# A nanobody against a rhodanese-like domain

The target is a rhodanese-like domain-containing protein from a Chitinophagales bacterium.

Target sequence: MNTMIPSITLHELKNLLEKDHEKVLLIDVRSKEEFETQHIPGAVNIPASELKELEQNSTERKTIVTICNHGGNRSQNAAQAFRDSGAKNSHYLEGGTAGWFDQETKVSSIH

Starting nanobody, numbered sequentially along the chain: QVQLQESGGGLVQPGGSLRLSCAASGTSRKILEMGWYRQAPGKERELVASILLNGNTNYAESVEGRFTISRDNVKNTLYLQMNSLKPEDTAMYYCRDDISGSWGQGTQVTVSS

Here is the predicted structure of the unmutated complex.
């Protein structure tokens, strides 16, 4: 992998939320329609096209986890955008929304 | 750089109400998460309530049902409506941009008969 964008796995995210949920910020960068259909509990929907509207602050105080359907380009690009603005503790979620809900069924896909 | 200024503190009797405001300046952009914190004499600063840009809120158990956090995203202003105030709510109240970690200067709330 030659991408320099850090990721977090589904298991790592669940552990982090159990331990320290107030320091984790879940940003779902999918469309409003995708979010309303199904989303990870506690996620905030900010479609990728709207990320420019956010204040660009350093945010080492929060772990930002960007989420799309499968951990693809939208979430990776969003995590990089947060990191470029100073949020060095920003990660994309491997497996995305689909992975989160599929793990309860023991889907054998491995990313 | 975002700057935060609280107002609305004061002296009130038990059972009374106060409304705190926090004006964020130095930006026209949206702040993703903001919160109210308080520090009573001799105690550590603690979270009172936080609110995300989409309106989702989180409250400390000690204030749930009595306090209401809200925000005006056009003005970048944060509010805390405090009802049914008790002496144990006496503290310096601070506004915070929870993303950047910036703090306001604080506003004193004193609940005393």
């Amino acid at each position: 992998m030659n991408t320099m964008i850090p990721s977090i796995t589904l298991h790592e995210l669940k552990n982090l939320l159990e331990k320290d949920h107030e320091k984790v910020l879940l940003i779902d960068v999918r469309s409003k329609e995708e979010f309303e259909t199904q989303h990870i509990p506690g996620a905030v929907n900010i479609p990728a096209s709207e990320l420019k509207e956010l204040e660009q602050n350093s945010t080492e105080r929060k772990t930002i986890v960007t989420i799309c359907n499968h951990g693809g380009n939208r979430s990776q690009n969003a995590a990089q955008a947060f990191r470029d603005s100073g949020a060095k503790n920003s990660h994309y979620l491997e497996g995305g929304t689909a992975g989160w809900f599929d793990q309860e069924t023991k889907v054998s896909s491995i990313h | 750089q975002v700057q935060l200024q609280e107002s609305g503190g004061g002296l009130v009797q038990p059972g009374g109400s106060l409304r705190l405001s926090c004006a964020a300046s130095g930006t026209s952009r949206k702040i993703l998460e903001m919160g109210w914190y308080r520090q009573a004499p001799g105690k550590e600063r603690e979270l009172v309530a936080s609110i995300l840009l989409n309106g989702n809120t989180n409250y400390a158990e000690s204030v749930e049902g009595r306090f209401t956090i809200s925000r005006d995203n056009v003005k970048n202003t944060l509010y805390l409506q405090m009802n049914s105030l008790k002496p144990e709510d006496t503290a310096m109240y601070y506004c915070r941009d929870d993303i950047s970690g910036s703090w306001g200067q604080g506003t004193q709330v004193t609940v005393s008969s």

All structures and outcomes here are computed predictions, and no binding has been measured.

## 1. T27→I, R29→K, L52→F and I99→M

In the binder's CDR1, T27 hydrogen-bonds to target E55, while R29 bonds to the target's K52 backbone and lies against L54 and E55. L52 in CDR2 rests on target L25 and V44, and the backbone of I99 in CDR3 bonds to target T59.

The takeaway is that predicted binding improves, and this variant becomes the current lead. I27 lies against target E55, K29 along E53 to E55, and F52 over L25 and V44. M99 reaches target L25 and bonds to S58 and T59 through its backbone. Fuller hydrophobic coverage may help, but no mutation can be credited alone.

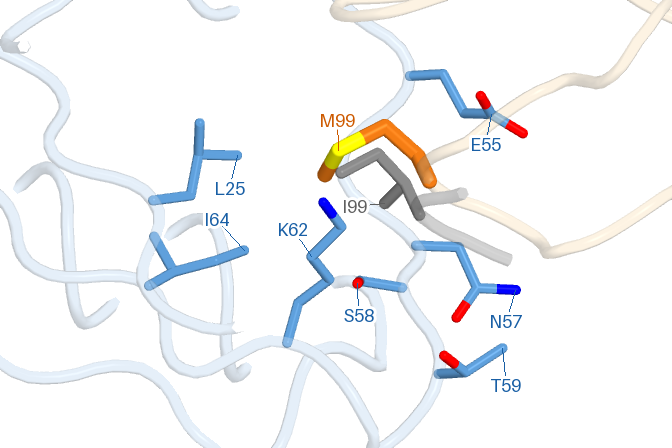
I99→M near target L25, S58 and T59, with the old side chain gray, the new one orange and target residues blue. Dashes in these pictures mark polar contacts in a single prediction; a bond that most other predictions lack is treated as absent in the text.

## 2. M99→T

Binder M99 touches target L25, S58 and T59. There is reason to expect that threonine makes binding weaker, so methionine stays. Only the backbone bond to target T59 survives, suggesting that a short, polar side chain fills this space poorly.

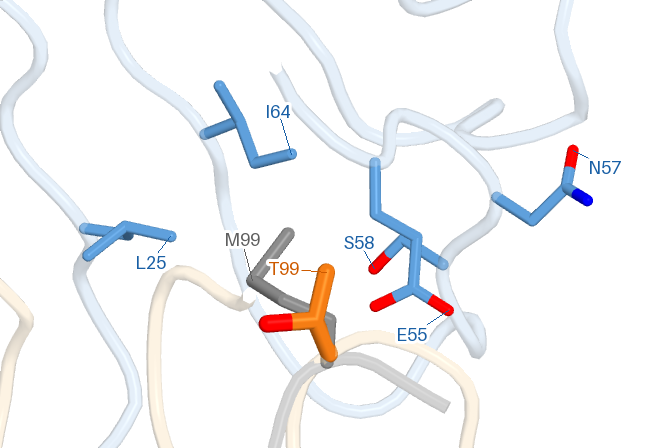
M99→T near target L25, N57 and S58.

## 3. N54→Q

Binder N54, in CDR2, leans on target V44. With glutamine, the predicted hold is neither tighter nor looser, and N54 is kept. The longer amide adds a hydrogen bond to the target's N45 backbone, which perhaps only replaces a bond to water.

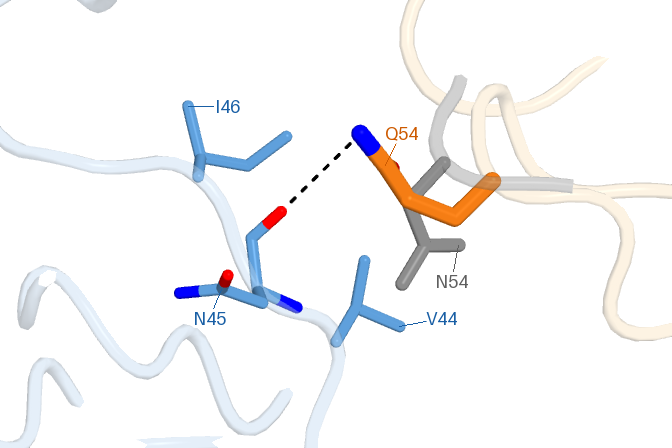
N54→Q beside target V44, N45 and I46.

## 4. K29→Q, I31→R, N54→S and R96→N

Binder K29 lines target E53 to E55, and I31 grazes L54 and E55. Binder N54 meets target V44, while R96 sits near the similarly charged target R61.

These mutations severely compromise predicted affinity and are dropped. No reliable complex emerges, so the cause is uncertain, though losing K29's charge beside target glutamates could contribute.

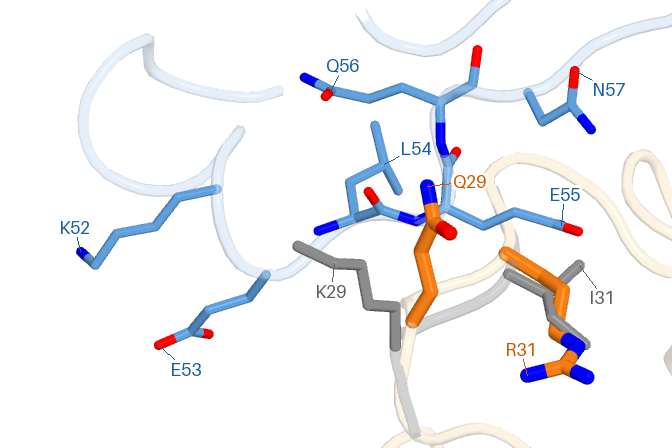
K29→Q and I31→R, overlaid on the earlier pose, near target K52 to N57.

## 5. K29→L

Binder K29 runs along target E53, L54 and E55. Against the current lead, the computed outcome for leucine is strongly negative, and lysine stays. The binder no longer docks convincingly. This acidic stretch probably needs a long, positive side chain, which hydrophobic bulk cannot replace.

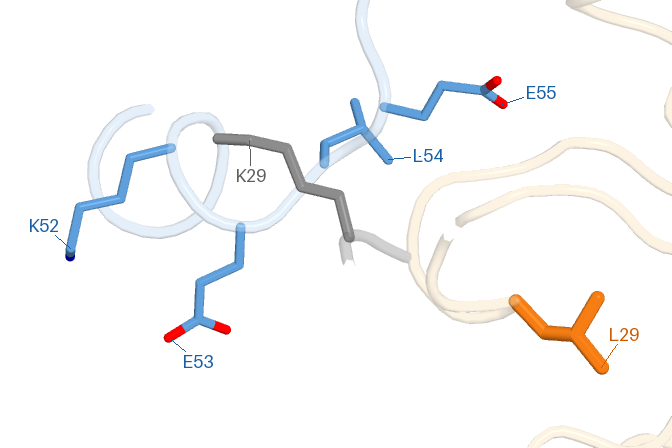
K29→L, overlaid on the earlier pose, near target K52 to E55.

## 6. L32→D, E33→D, L53→D and D97→N

Binder L32 nestles against target I46 and L54, which binder L53 only brushes. Binder E33 forms a salt bridge with target K62, and D97 lies near the like charge of target E55.

The takeaway is that predicted binding deteriorates sharply, and the set is discarded. The binder's placement becomes uncertain. Carboxylates would be costly to bury against hydrophobic residues, and the shorter D33 might miss its partner.

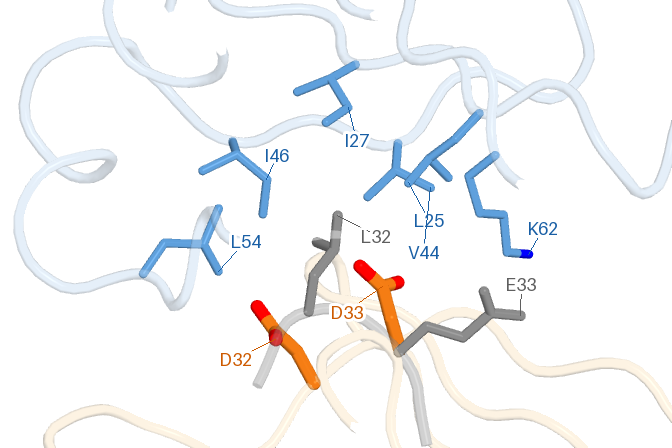
L32→D and E33→D, overlaid on the earlier pose, near target I46, L54 and K62.

## 7. I31→M

Binder I31 makes only glancing contact with target L54 and E55. Methionine is expected to make binding weaker, so isoleucine remains. M31 merely skims target E55. The contacts explain little, although branched isoleucine may help shape CDR1.

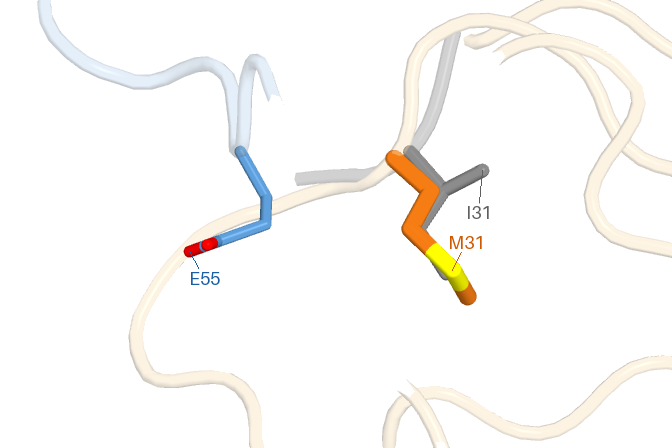
I31→M beside target E55.

## 8. I27→T, N54→D, D98→E and M99→L

Binder I27 and N54 rest on target E55 and V44, respectively. Binder D98 grazes target K62, and M99 meets L25, S58 and T59.

The modelled hold is about the same, and the current lead stands. T27 hydrogen-bonds to target E55, D54 stays on V44, and E98 still only grazes K62. L99 trades target L25 for packing against S58 and keeps the backbone bonds. These mutations may each be mild, or may offset one another.

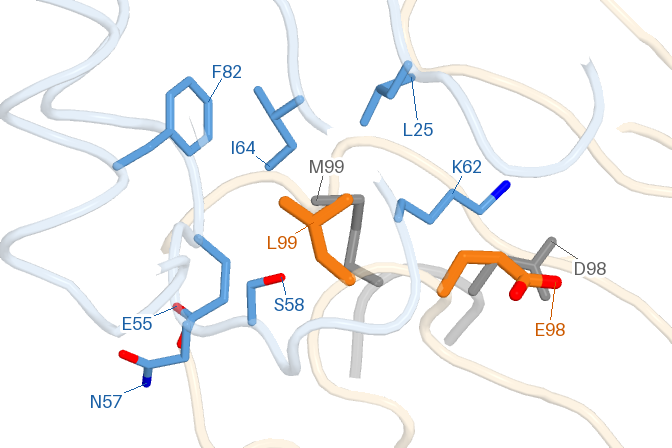
M99→L and D98→E near target L25, S58 and K62.

## 9. I27→W, F52→V, D98→W and M99→N

Binder I27 contacts target E55, F52 covers L25 and V44, D98 skims K62, and M99 spans L25, S58 and T59.

The mutations greatly reduce predicted affinity and are not kept. No dependable binding mode is found. The tryptophans may crowd the interface, while V52 and N99 would supply less hydrophobic surface.

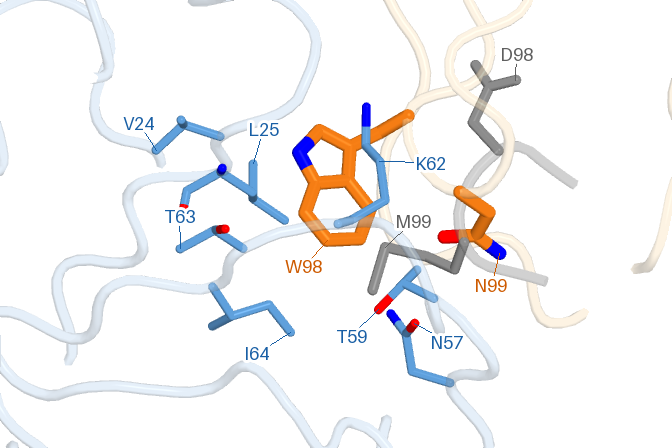
D98→W and M99→N, overlaid on the earlier pose, near target L25, T59 and K62.

## 10. N54→R, R96→L, S100→H and G101→N

Binder N54 touches target V44, and R96 neighbors R61. Binder S100 and G101 both brush target T59, with S100 also near E55.

The computed outcome is far worse than the current lead, which is retained. Without a credible complex, the cause is unclear, but larger residues at 100 and 101 could obstruct CDR3's approach.

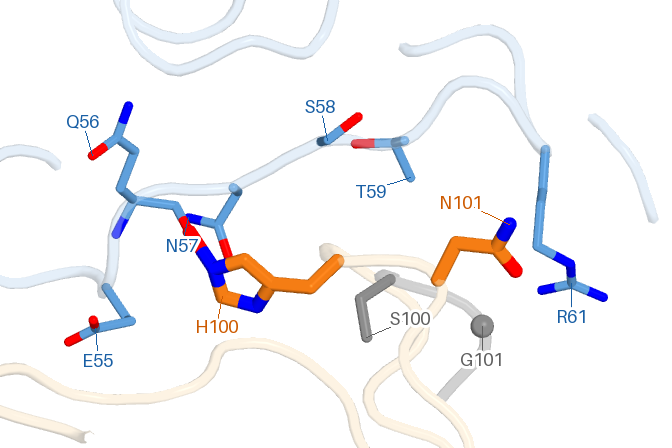
S100→H and G101→N, overlaid on the earlier pose, near target E55, T59 and R61.

## 11. L32→S, N56→W, M99→W and S100→F

Binder L32 sits against target I46 and L54, and M99 against L25, S58 and T59. Binder N56, in CDR2, just reaches target A43, while S100 skims E55 and T59.

Here the takeaway is a steep fall in predicted binding, so none is adopted. Docking becomes unreliable, possibly because serine removes a hydrophobic anchor while the aromatic rings demand extra room.

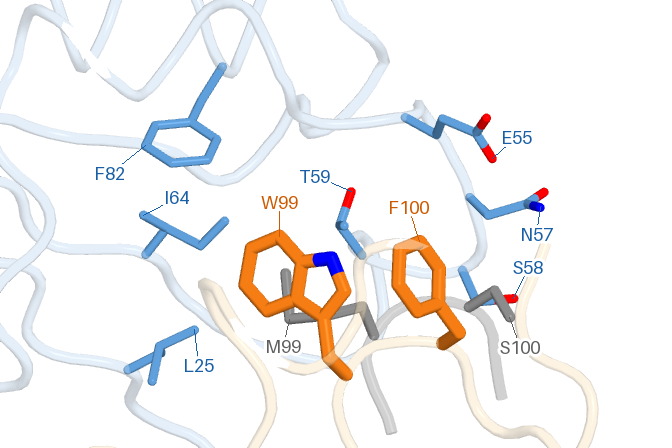
M99→W and S100→F, overlaid on the earlier pose, near target L25, E55 and T59.

## 12. N56→T

Binder N56 has only slight contact with target A43. There is reason to expect that threonine makes binding stronger, and this variant becomes the current lead.

T56 settles on target V44, which plausibly suits its methyl group. Elsewhere, binder L32 gains target F82, and binder N54 meets I46 and bonds to the N45 backbone. Binder D97 no longer sits near target E55, and M99 leaves L25. The benefit may come from this wider reseating.

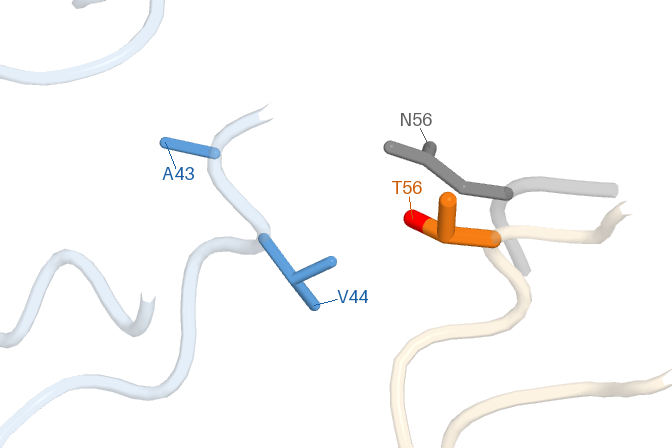
N56→T beside target A43 and V44.

## 13. L32→T

Binder L32 now fits among target I46, L54 and F82. With threonine, the predicted hold is much looser, so leucine stays. T32 scarcely reaches target I46 and L54, and binder N54 also loses I46, although M99 regains L25. Threonine appears too short and polar for this hydrophobic cluster.

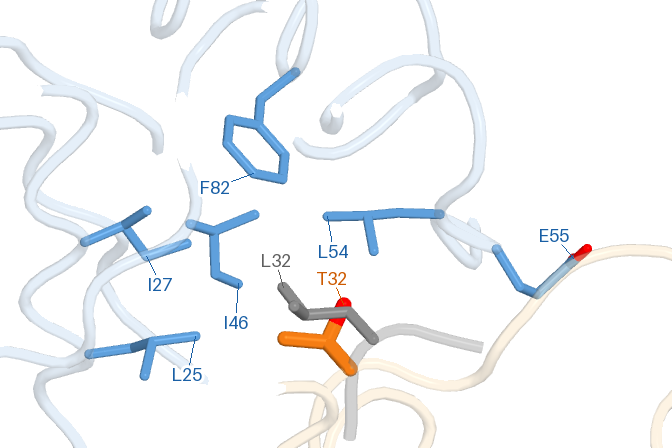
L32→T among target I46, L54 and F82.

## 14. D98→E

Binder D98 now only brushes target E60. The mutation greatly boosts predicted affinity and joins the current lead.

E98 makes a salt bridge and a backbone hydrogen bond with target R61, probably thanks to its extra methylene. Binder K29 and M99 add backbone bonds to target E55 and T59, respectively, while S100 gives up a bond to T59 and rests on N57. The same mutation formed no such bridge in step 8, so its value seems to depend on the surrounding residues.

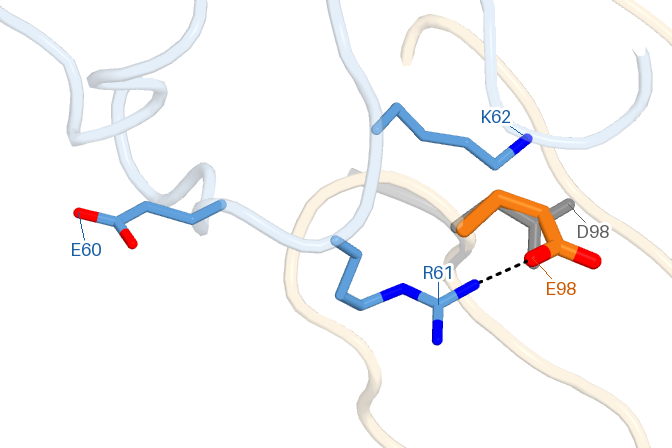
D98→E near target E60, R61 and K62.

## 15. S100→Q

Binder S100 lies against target N57. Compared with the current lead, glutamine is computed to be strongly negative for binding, and serine is retained.

Q100 hydrogen-bonds to target E55, and binder K30 gains a salt bridge to E53. However, binder K29 loses its backbone bond to target E55, L32 loses F82, T56 loses V44, and D97 again approaches E55's like charge. The longer side chain seems to shift the whole binder unfavorably.

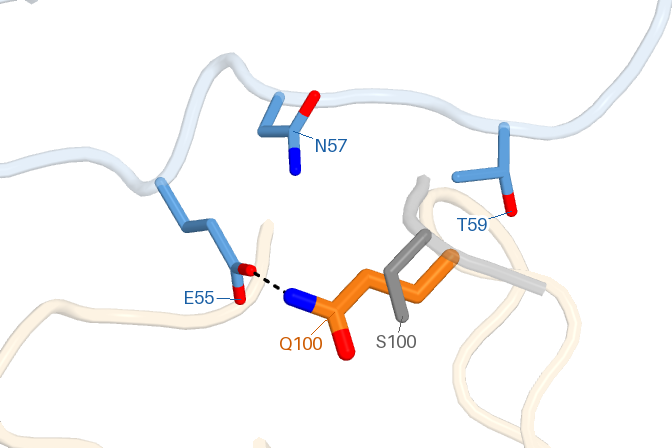
S100→Q near target E55, N57 and T59.

## 16. K29→R

Binder K29 follows target E53 to E55, bonding to E55 and to the K52 backbone. The takeaway is that predicted binding holds steady, and lysine is kept. R29 loses the bond to target K52 but preserves the other contacts, consistent with length and positive charge being what matters.

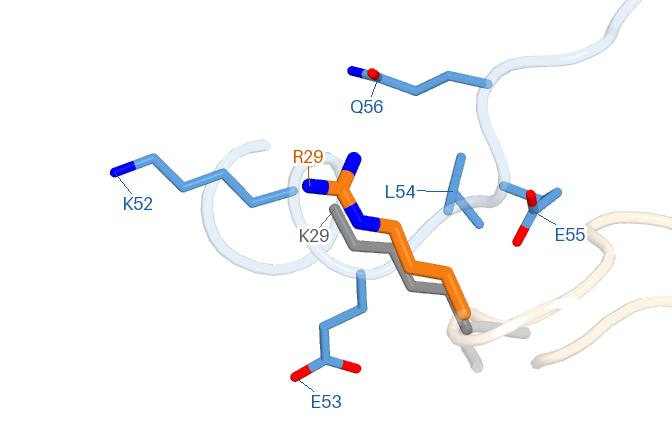
K29→R along target K52 to Q56.

## 17. S28→N, E33→N, L53→W and N54→S

Binder S28 and L53 lightly touch target E55 and L54, respectively. Binder E33 pairs with target K62, while N54 meets I46 and the N45 backbone.

The set is expected to make binding far weaker and is rejected. No trustworthy complex results. Loss of the salt bridge, crowding by tryptophan and the shorter reach of S54 are all possible causes.

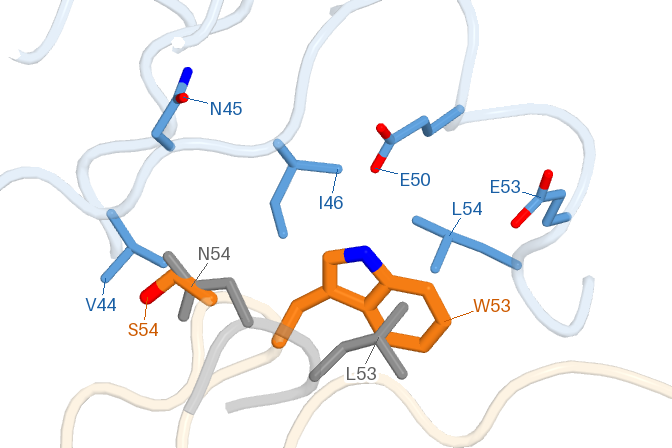
L53→W and N54→S, overlaid on the earlier pose, near target N45, I46 and L54.

## The resulting design

The best design comes from step 14 and carries T27→I, R29→K, L52→F, N56→T, D98→E and I99→M. Its interface is modelled with confidence, and it is predicted to bind far better than the starting nanobody.

Final sequence: QVQLQESGGGLVQPGGSLRLSCAASGISKKILEMGWYRQAPGKERELVASIFLNGTTNYAESVEGRFTISRDNVKNTLYLQMNSLKPEDTAMYYCRDEMSGSWGQGTQVTVSS

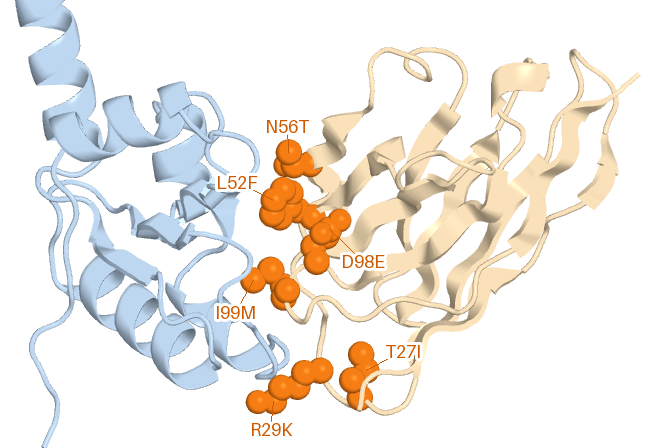
The final complex, with the target pale blue, the binder pale orange and side chains that differ from the start as orange spheres.

## What this target wants

The predictions favor close hydrophobic coverage, with binder L32 against target I46, L54 and F82, and T56 on V44. Binder F52 also covers target L25 and V44, though it was never tested alone. Position 99 suits a sizable nonpolar residue such as methionine, with its backbone bonded to target T59.

Around this patch, they favor complementary charges with enough reach: lysine or arginine at binder position 29 along target E53 to E55, and glutamate at 98 for target R61. Binder E33 pairs with target K62, though its contribution was not isolated. Binder position 54 accepts asparagine or glutamine, isoleucine is preferred to methionine at 31, and 100 does best as a small serine.

The predictions argue against short polar residues at binder positions 32 and 99, leucine at 29, and extra bulk at 100, where a new hydrogen bond comes at the expense of packing elsewhere.